Target, a bacterial glycosyl transferase: MTQGYLIYLPDYKDSVAMALRAMESAKKHKWKVQLYEGVNGSNVRLEDYNLRSSLVNKKCQRLLERPGTQGCFLSQYLLWEKCFVSQTPICIFEHDVIFKKPMGEIEDCDVYKFEGFNKAKPIAPGNWYEGARAYHITPDGARKLLDWVFENGAMPADWMLCDGIVNMKFDKNNKVTYKSDVSFTRDLT

Starting binder, a 64-residue minibinder: MKRRKLTKKRRRQLKELLELLQDAAKHFEEMSKSSDPKSRKTGKRILRLIKRIIKRVERILKRR

Predicted complex (target, then binder):
Amino acid sequence: MTQGYLIYLPDYKDSVAMALRAMESAKKHKWKVQLYEGVNGSNVRLEDYNLRSSLVNKKCQRLLERPGTQGCFLSQYLLWEKCFVSQTPICIFEHDVIFKKPMGEIEDCDVYKFEGFNKAKPIAPGNWYEGARAYHITPDGARKLLDWVFENGAMPADWMLCDGIVNMKFDKNNKVTYKSDVSFTRDLT
Amino acid sequence: MKRRKLTKKRRRQLKELLELLQDAAKHFEEMSKSSDPKSRKTGKRILRLIKRIIKRVERILKRR
């Protein structure tokens, strides 16, 4: 069973509450998931991790100035590093997910998204699909994301999961959904 | 002045990552010298990326 990591922010009661809800649903459906302390974007910048925002798209620079968007990107980026270094696939989940069904079979690809298919939205390297809330990632997928960040700079996490960078496939059984009362990617200034 | 601080947990997490990176580098350095051409190419590519990540993490850990 692939190890999953559920990103949460311990300094925020709502994040902790949602993460505990997510962990209970994961246990109910026998997913292997552990809590992972995310990066609080209010306290850090990309430069603190020796990273920069991408120059290929001016909108991503503006989005990554938002503390919540930076925190979300950095939290997933560190897990991409973990996946790559361990040479072992992992699953990545945000705190607001709800597990509805067992993981089941995963198609052969770099990134397999559990939250289903959304409309393709074009950006410079390819099409991105809204959401980076629940997915399986291989070491080769992680390598491609890391290589792209080093060469071109960072984009928001869900923009990074685009078909110009990684080979993606989408679960068709709605194994994972979400419910969020607060969006931490749109944190207050 | 804008100040950022690594929490004790984040610093510990980065130190653990650095140890894993250093161990991985030893493994892929051996792979980069494999007699099998595919393994050798893969090892060299992975090692290059690992070294970049090590430098990034070491730089972060040196800041106060």

The site combines helical surface on the target, including Y49, E81, F84, V85 and F150, with a strand and loop running from Y36 to R45. The binder starts with two helices against it. The first lies along target E37, L78, V85 and Q87. The second sets I46, L49, I50 and I53 against target F84, while binder R56 forms a salt bridge with target E81.

Nothing here is measured: all structures and all effects on binding are model predictions. Each variant makes one swap in the working design, the best binder so far, and is compared with it.

## Variant 1: L20->I

Following L20->I, the target is predicted to be bound less well than by the starting design. L20, in the binder's first helix, only grazes target V85. The variant cannot be placed on the target reliably, so its contacts offer no explanation. The leucine stays.

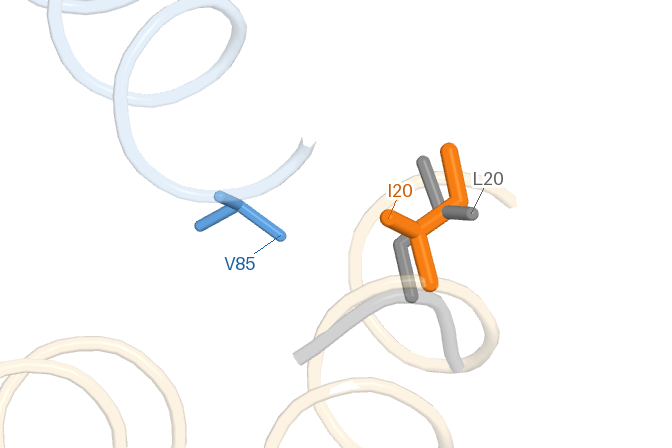
The L20->I swap near target V85, with the old side chain in gray, the new one in orange and target residues in blue. Here and below, any dashes link polar atoms that lie close in one sampled model; some don't hold up in repeat predictions, and the text doesn't count them.

## Variant 2: R10->Q

In the R10->Q variant, the predicted association is far stronger. In the first helix, R10 hydrogen-bonds to the backbone of target E37 and G38 and rests against V39 and L78. The glutamine only brushes target V39, V44 and Y49. Elsewhere, binder R56 gains a hydrogen bond to the target Y49 backbone and contact with F150, and binder I60 reaches target N50. A shorter, neutral residue may let the second helix seat better. This becomes the working design.

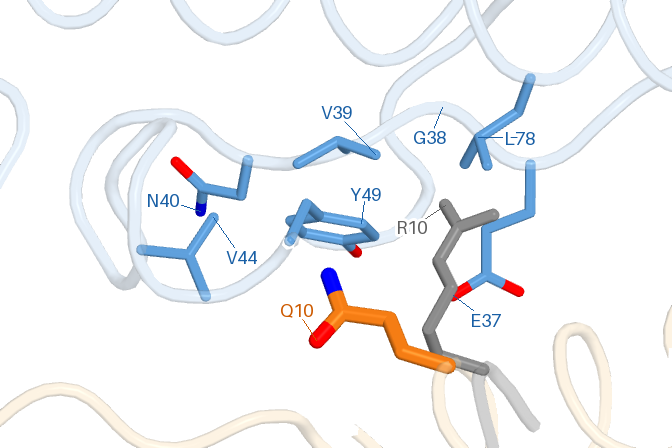
The R10->Q swap with target E37, G38, V39, V44, Y49 and L78.

## Variant 3: L49->M

The L49->M variant is modelled to associate about as readily as the working design. From the second helix, L49 contacts target F84, R143, L146 and F150. Methionine keeps the hydrophobic partners and trades R143 for D147, while binder R52 gains a salt bridge to D147 and binder I50 leaves target F84. Either nonpolar side chain appears to suit this patch, and L49 is retained.

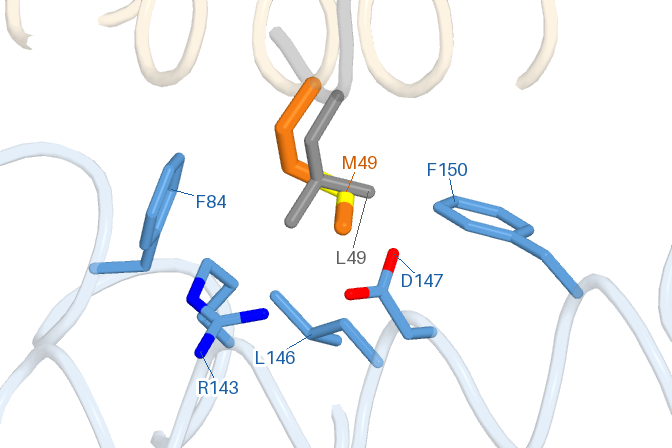
The L49->M swap with target F84, R143, L146, D147 and F150.

## Variant 4: L21->A

With L21->A, the target is expected to be bound better than by the working design. Leucine and alanine both meet target V85 from the first helix, so a methyl group suffices for that contact. Binder R56 shifts from target F150 to N50, and binder Q13 loses a hydrogen bond to target Y36. Less bulk may ease the fit against V85, although the contacts do not establish this. The swap joins R10->Q in the working design.

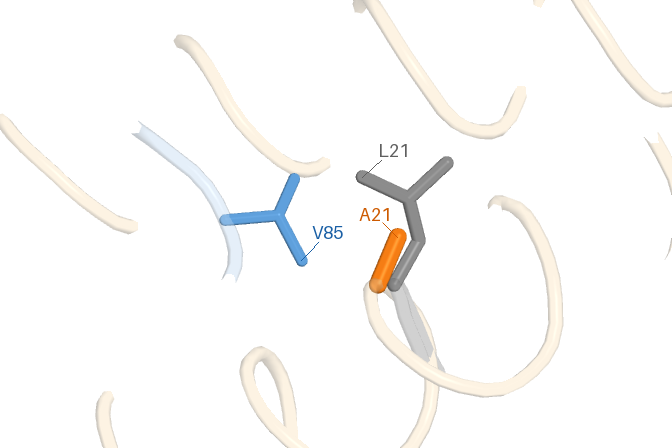
The L21->A swap beside target V85.

## Variant 5: F28->E

In the F28->E variant, computed binding is about as strong as before. F28, late in the first helix, leans on target Q87, which the glutamate scarcely reaches. Binder A24 picks up target V85. Tolerance of a charge in place of a ring suggests a peripheral position. The swap is not kept.

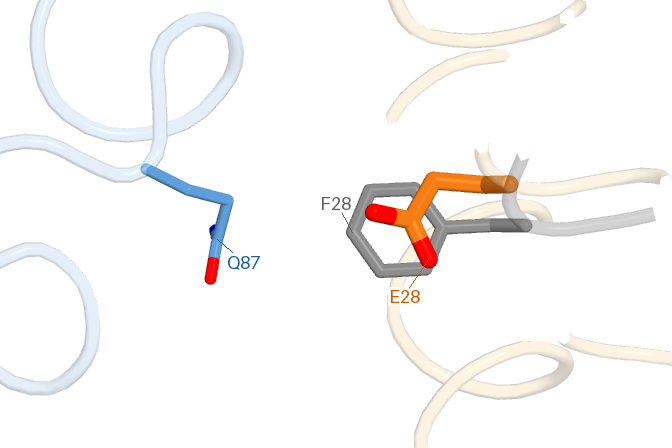
The F28->E swap beside target Q87.

## Variant 6: R63->Q

The R63->Q variant is predicted to engage the target about as readily as the working design. R63, in the binder's C-terminal tail, hydrogen-bonds to target N50 and the D48 backbone. Glutamine keeps only a faint touch on N50, while binder R52 gains a salt bridge with target D147. The tail's hydrogen bonds seem to add little, and R63 remains.

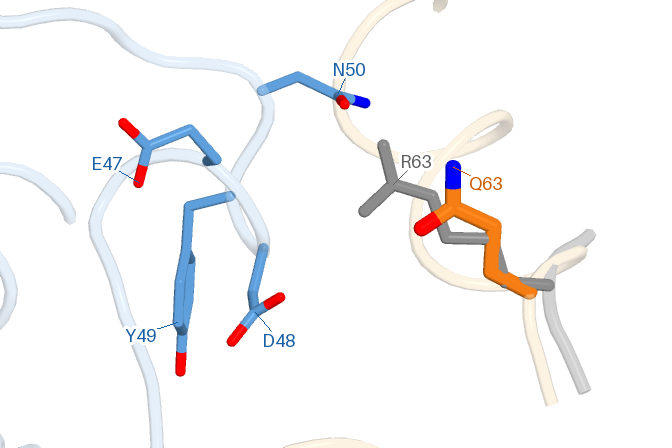
The R63->Q swap with target E47, D48, Y49 and N50.

## Variant 7: L20->I

Following L20->I, now alongside Q10 and A21, the target is expected to be bound about as well as by the working design. Leucine skims target K82 and V85, whereas isoleucine sits more firmly against V85 and S86. The difference from variant 1 suggests that the swap's effect depends on the surrounding sequence. It helps in neither setting and is dropped.

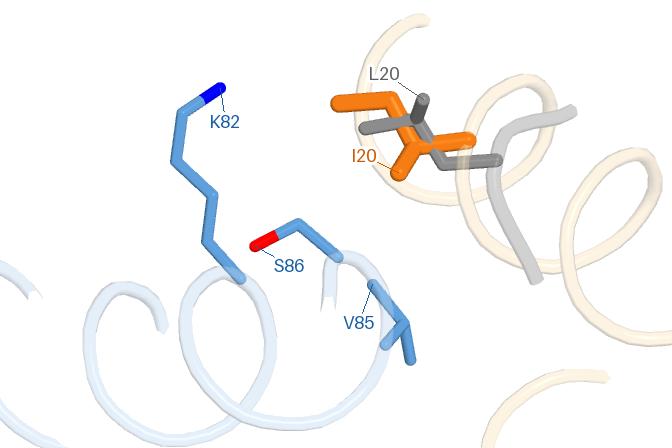
The L20->I swap with target K82, V85 and S86.

## Variant 8: F28->M

In the F28->M variant, the modelled interaction is essentially as strong as before. The ring's contact with target Q87 disappears, and methionine finds no lasting partner. As with glutamate here, binder A24 meets target V85, which may offset a small loss. The working design is unchanged.

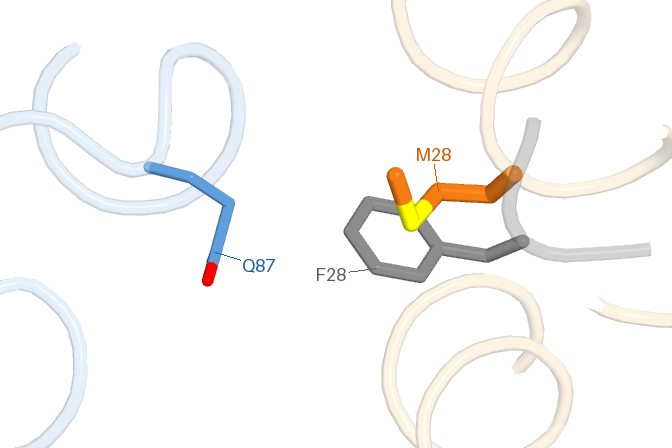
The F28->M swap beside target Q87.

## Variant 9: L17->Y

The L17->Y variant is predicted to associate far less readily than the working design. L17, in the middle of the first helix, lies against target E81. Tyrosine instead contacts target L78 and hydrogen-bonds to Y36. The large, rigid ring probably fits poorly against the target helix, at a cost the new hydrogen bond cannot repay. L17 is kept.

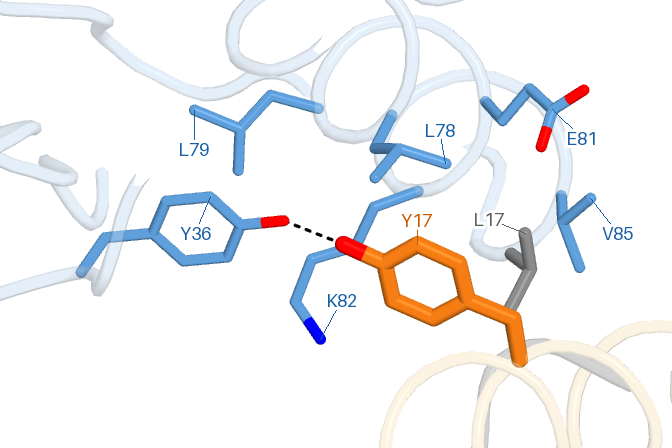
The L17->Y swap with target Y36, L78, E81, K82 and V85.

## Variant 10: Q13->F

After Q13->F, the target is expected to be bound about equally well. Q13, in the first helix, rests on target Y36 and hydrogen-bonds to the E37 backbone. Phenylalanine cannot make that bond, but it keeps Y36 and extends to target L78 and K82. Added nonpolar contact plausibly balances the lost polar one. The glutamine stays.

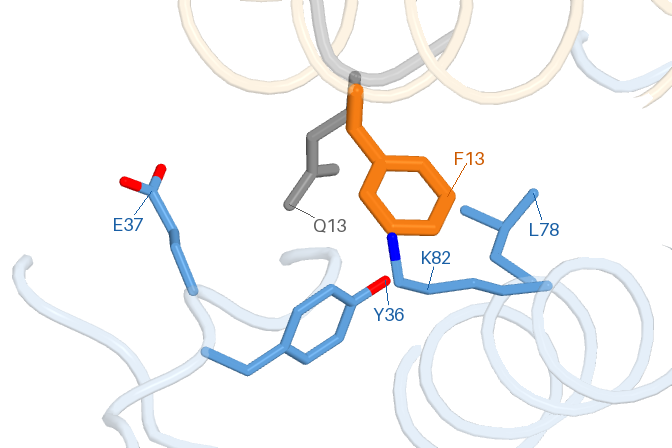
The Q13->F swap with target Y36, E37, L78 and K82.

## Variant 11: R63->H

In the R63->H variant, predicted binding is about as strong as in the working design. The arginine's hydrogen bonds to target N50 and the D48 backbone vanish, and histidine holds no stable contact, although binder I60 gains one with target N50. Like glutamine here, this suggests that the tail's bonds are dispensable. The swap is set aside.

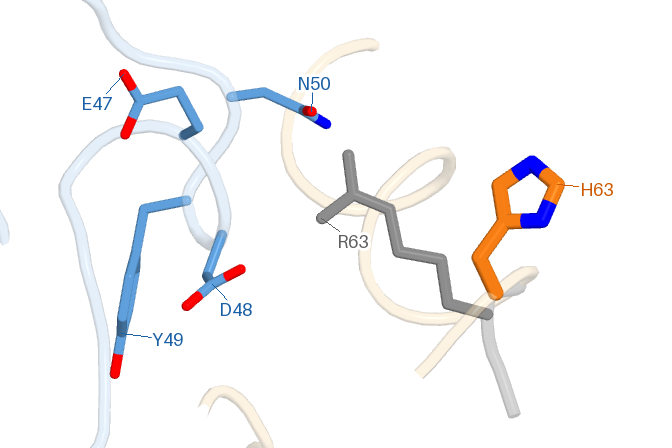
The R63->H swap with target E47, D48, Y49 and N50.

## Variant 12: K9->G

The K9->G variant is computed to associate more readily than the working design. K9, near the start of the first helix, lies against target E37 and forms a salt bridge with it, while glycine hardly touches it. The binder's N-terminal loop rearranges: M1 meets target N43, R3 meets target R45 despite their like charges, and L6 leaves target Y49. Binder R56 and R63 lose hydrogen bonds to target N50.

Glycine's flexibility may let the loop settle more favorably, though the contacts alone do not account for the gain. The working design now carries G9, Q10 and A21.

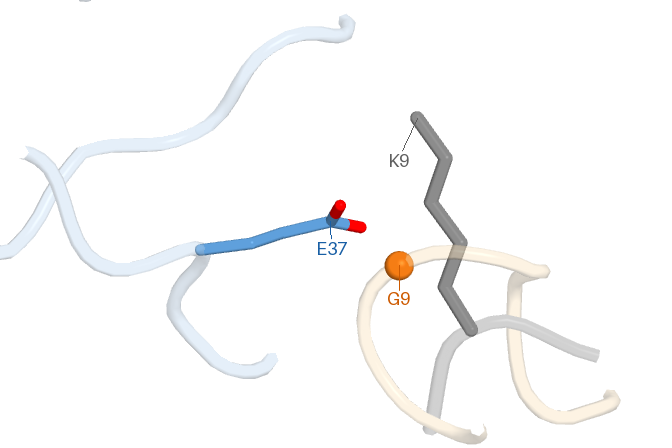
The K9->G swap beside target E37.

## Variant 13: E16->Q

Following E16->Q, the target is predicted to be bound about as well as before. E16, in the first helix, has only marginal contact with target K82, and glutamine has no consistent partner. The opposite charges evidently contribute little in this arrangement. E16 is retained.

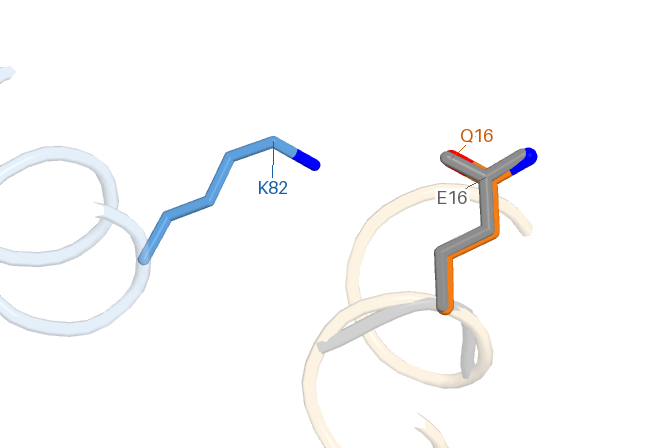
The E16->Q swap near target K82.

## Variant 14: R52->E

In the R52->E variant, the modelled association is weaker. R52, in the second helix, forms a salt bridge with target D147 and lies against F150. Glutamate keeps the F150 contact but loses the bridge, and it probably faces repulsion from this acidic part of the target. The binder's N-terminal loop also loses contacts with target S42, N43 and D48. R52 stays.

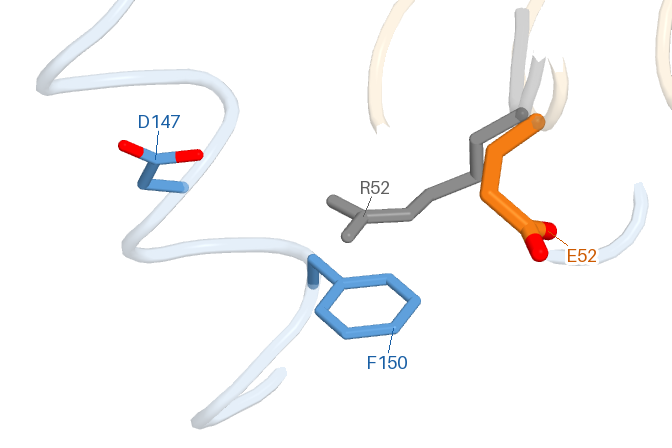
The R52->E swap with target D147 and F150.

## Variant 15: R45->Q

The R45->Q variant is expected to associate about as readily as the working design. Binder R45, in the second helix, sits close to the like charge of target R143. Glutamine removes that pairing and makes no persistent contact of its own. Any repulsion was probably mild, as it can be between mobile, solvent-exposed side chains. The swap is not carried forward.

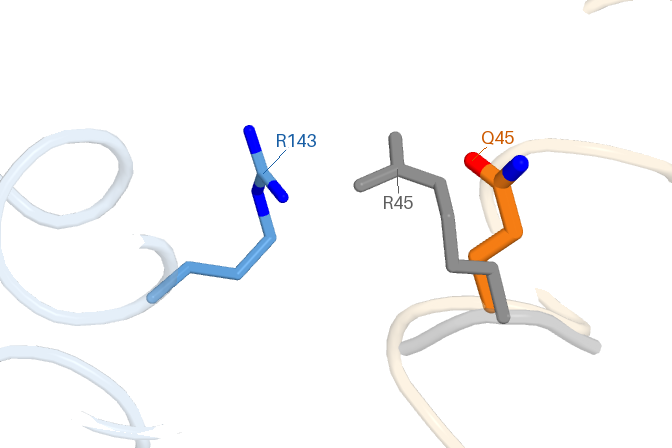
The binder's R45->Q swap near target R143.

## Variant 16: Q13->E

Following Q13->E, the target is predicted to be bound less well than by the working design. Glutamate keeps the contact with target Y36 but loses both the packing and the backbone hydrogen bond at E37. The binder's N-terminal loop also gives up contacts with target N40, N43 and D48. Phenylalanine lacked the same hydrogen bond without penalty, so the likelier problem is a negative charge beside E37, with no added nonpolar contact to compensate. Q13 is kept.

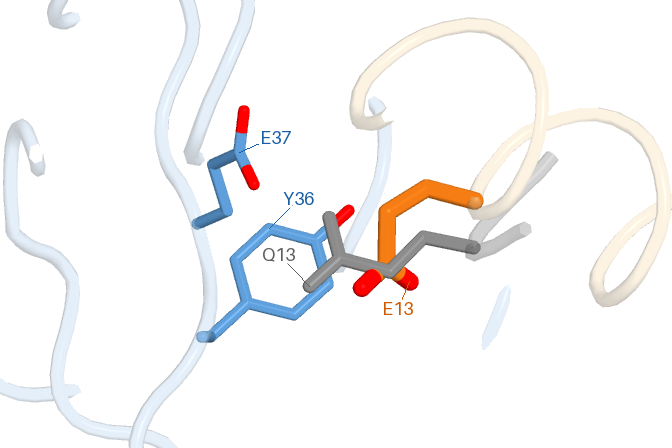
The Q13->E swap with target Y36 and E37.

## Final design

The best design overall is variant 12, with K9->G, R10->Q and L21->A: MKRRKLTKGQRRQLKELLELAQDAAKHFEEMSKSSDPKSRKTGKRILRLIKRIIKRVERILKRR

Its interface is modelled with confidence, and its predicted binding is far better than that of the starting design.

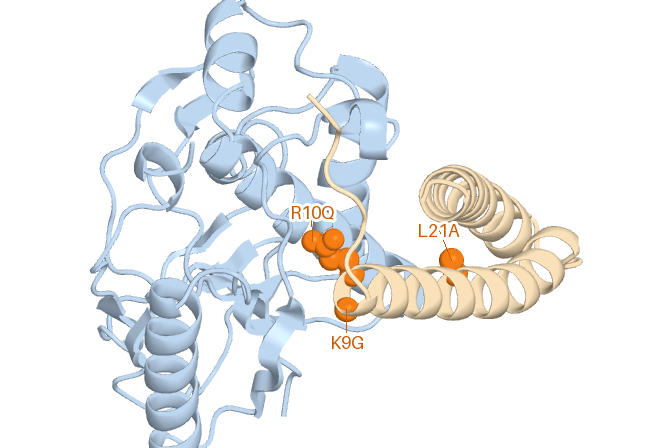
The final complex, with the target in pale blue, the binder in pale orange and the positions that differ from the start as orange spheres.

## What the predictions favor

The modelled interface rests on a nonpolar face of the binder's second helix, where I46, L49, I50 and I53 cover the area around target F84, V85 and L146. Only position 49 is varied among these, and it accepts leucine or methionine. Arginines border this face: binder R52 pairs with target D147, and the untested R56 with target E81. The binder's N-terminal loop adds polar contacts with target S42, N43 and D48.

In the first helix, the predictions favor modest side chains: glycine at 9, glutamine at 10 by target E37 and G38, leucine at 17 by E81 and K82, and alanine at 21 against V85. Position 13 takes glutamine or phenylalanine against target Y36. Binder positions 16, 28, 45 and 63 tolerate the swaps tried, and isoleucine at 20 offers no advantage.

The predictions disfavor tyrosine at 17 and a negative charge at 13 or 52, where the target presents acidic residues of its own. A hydrogen bond or salt bridge is not sufficient reason to choose a residue, since computed binding improves when those of binder K9 and R10 are given up.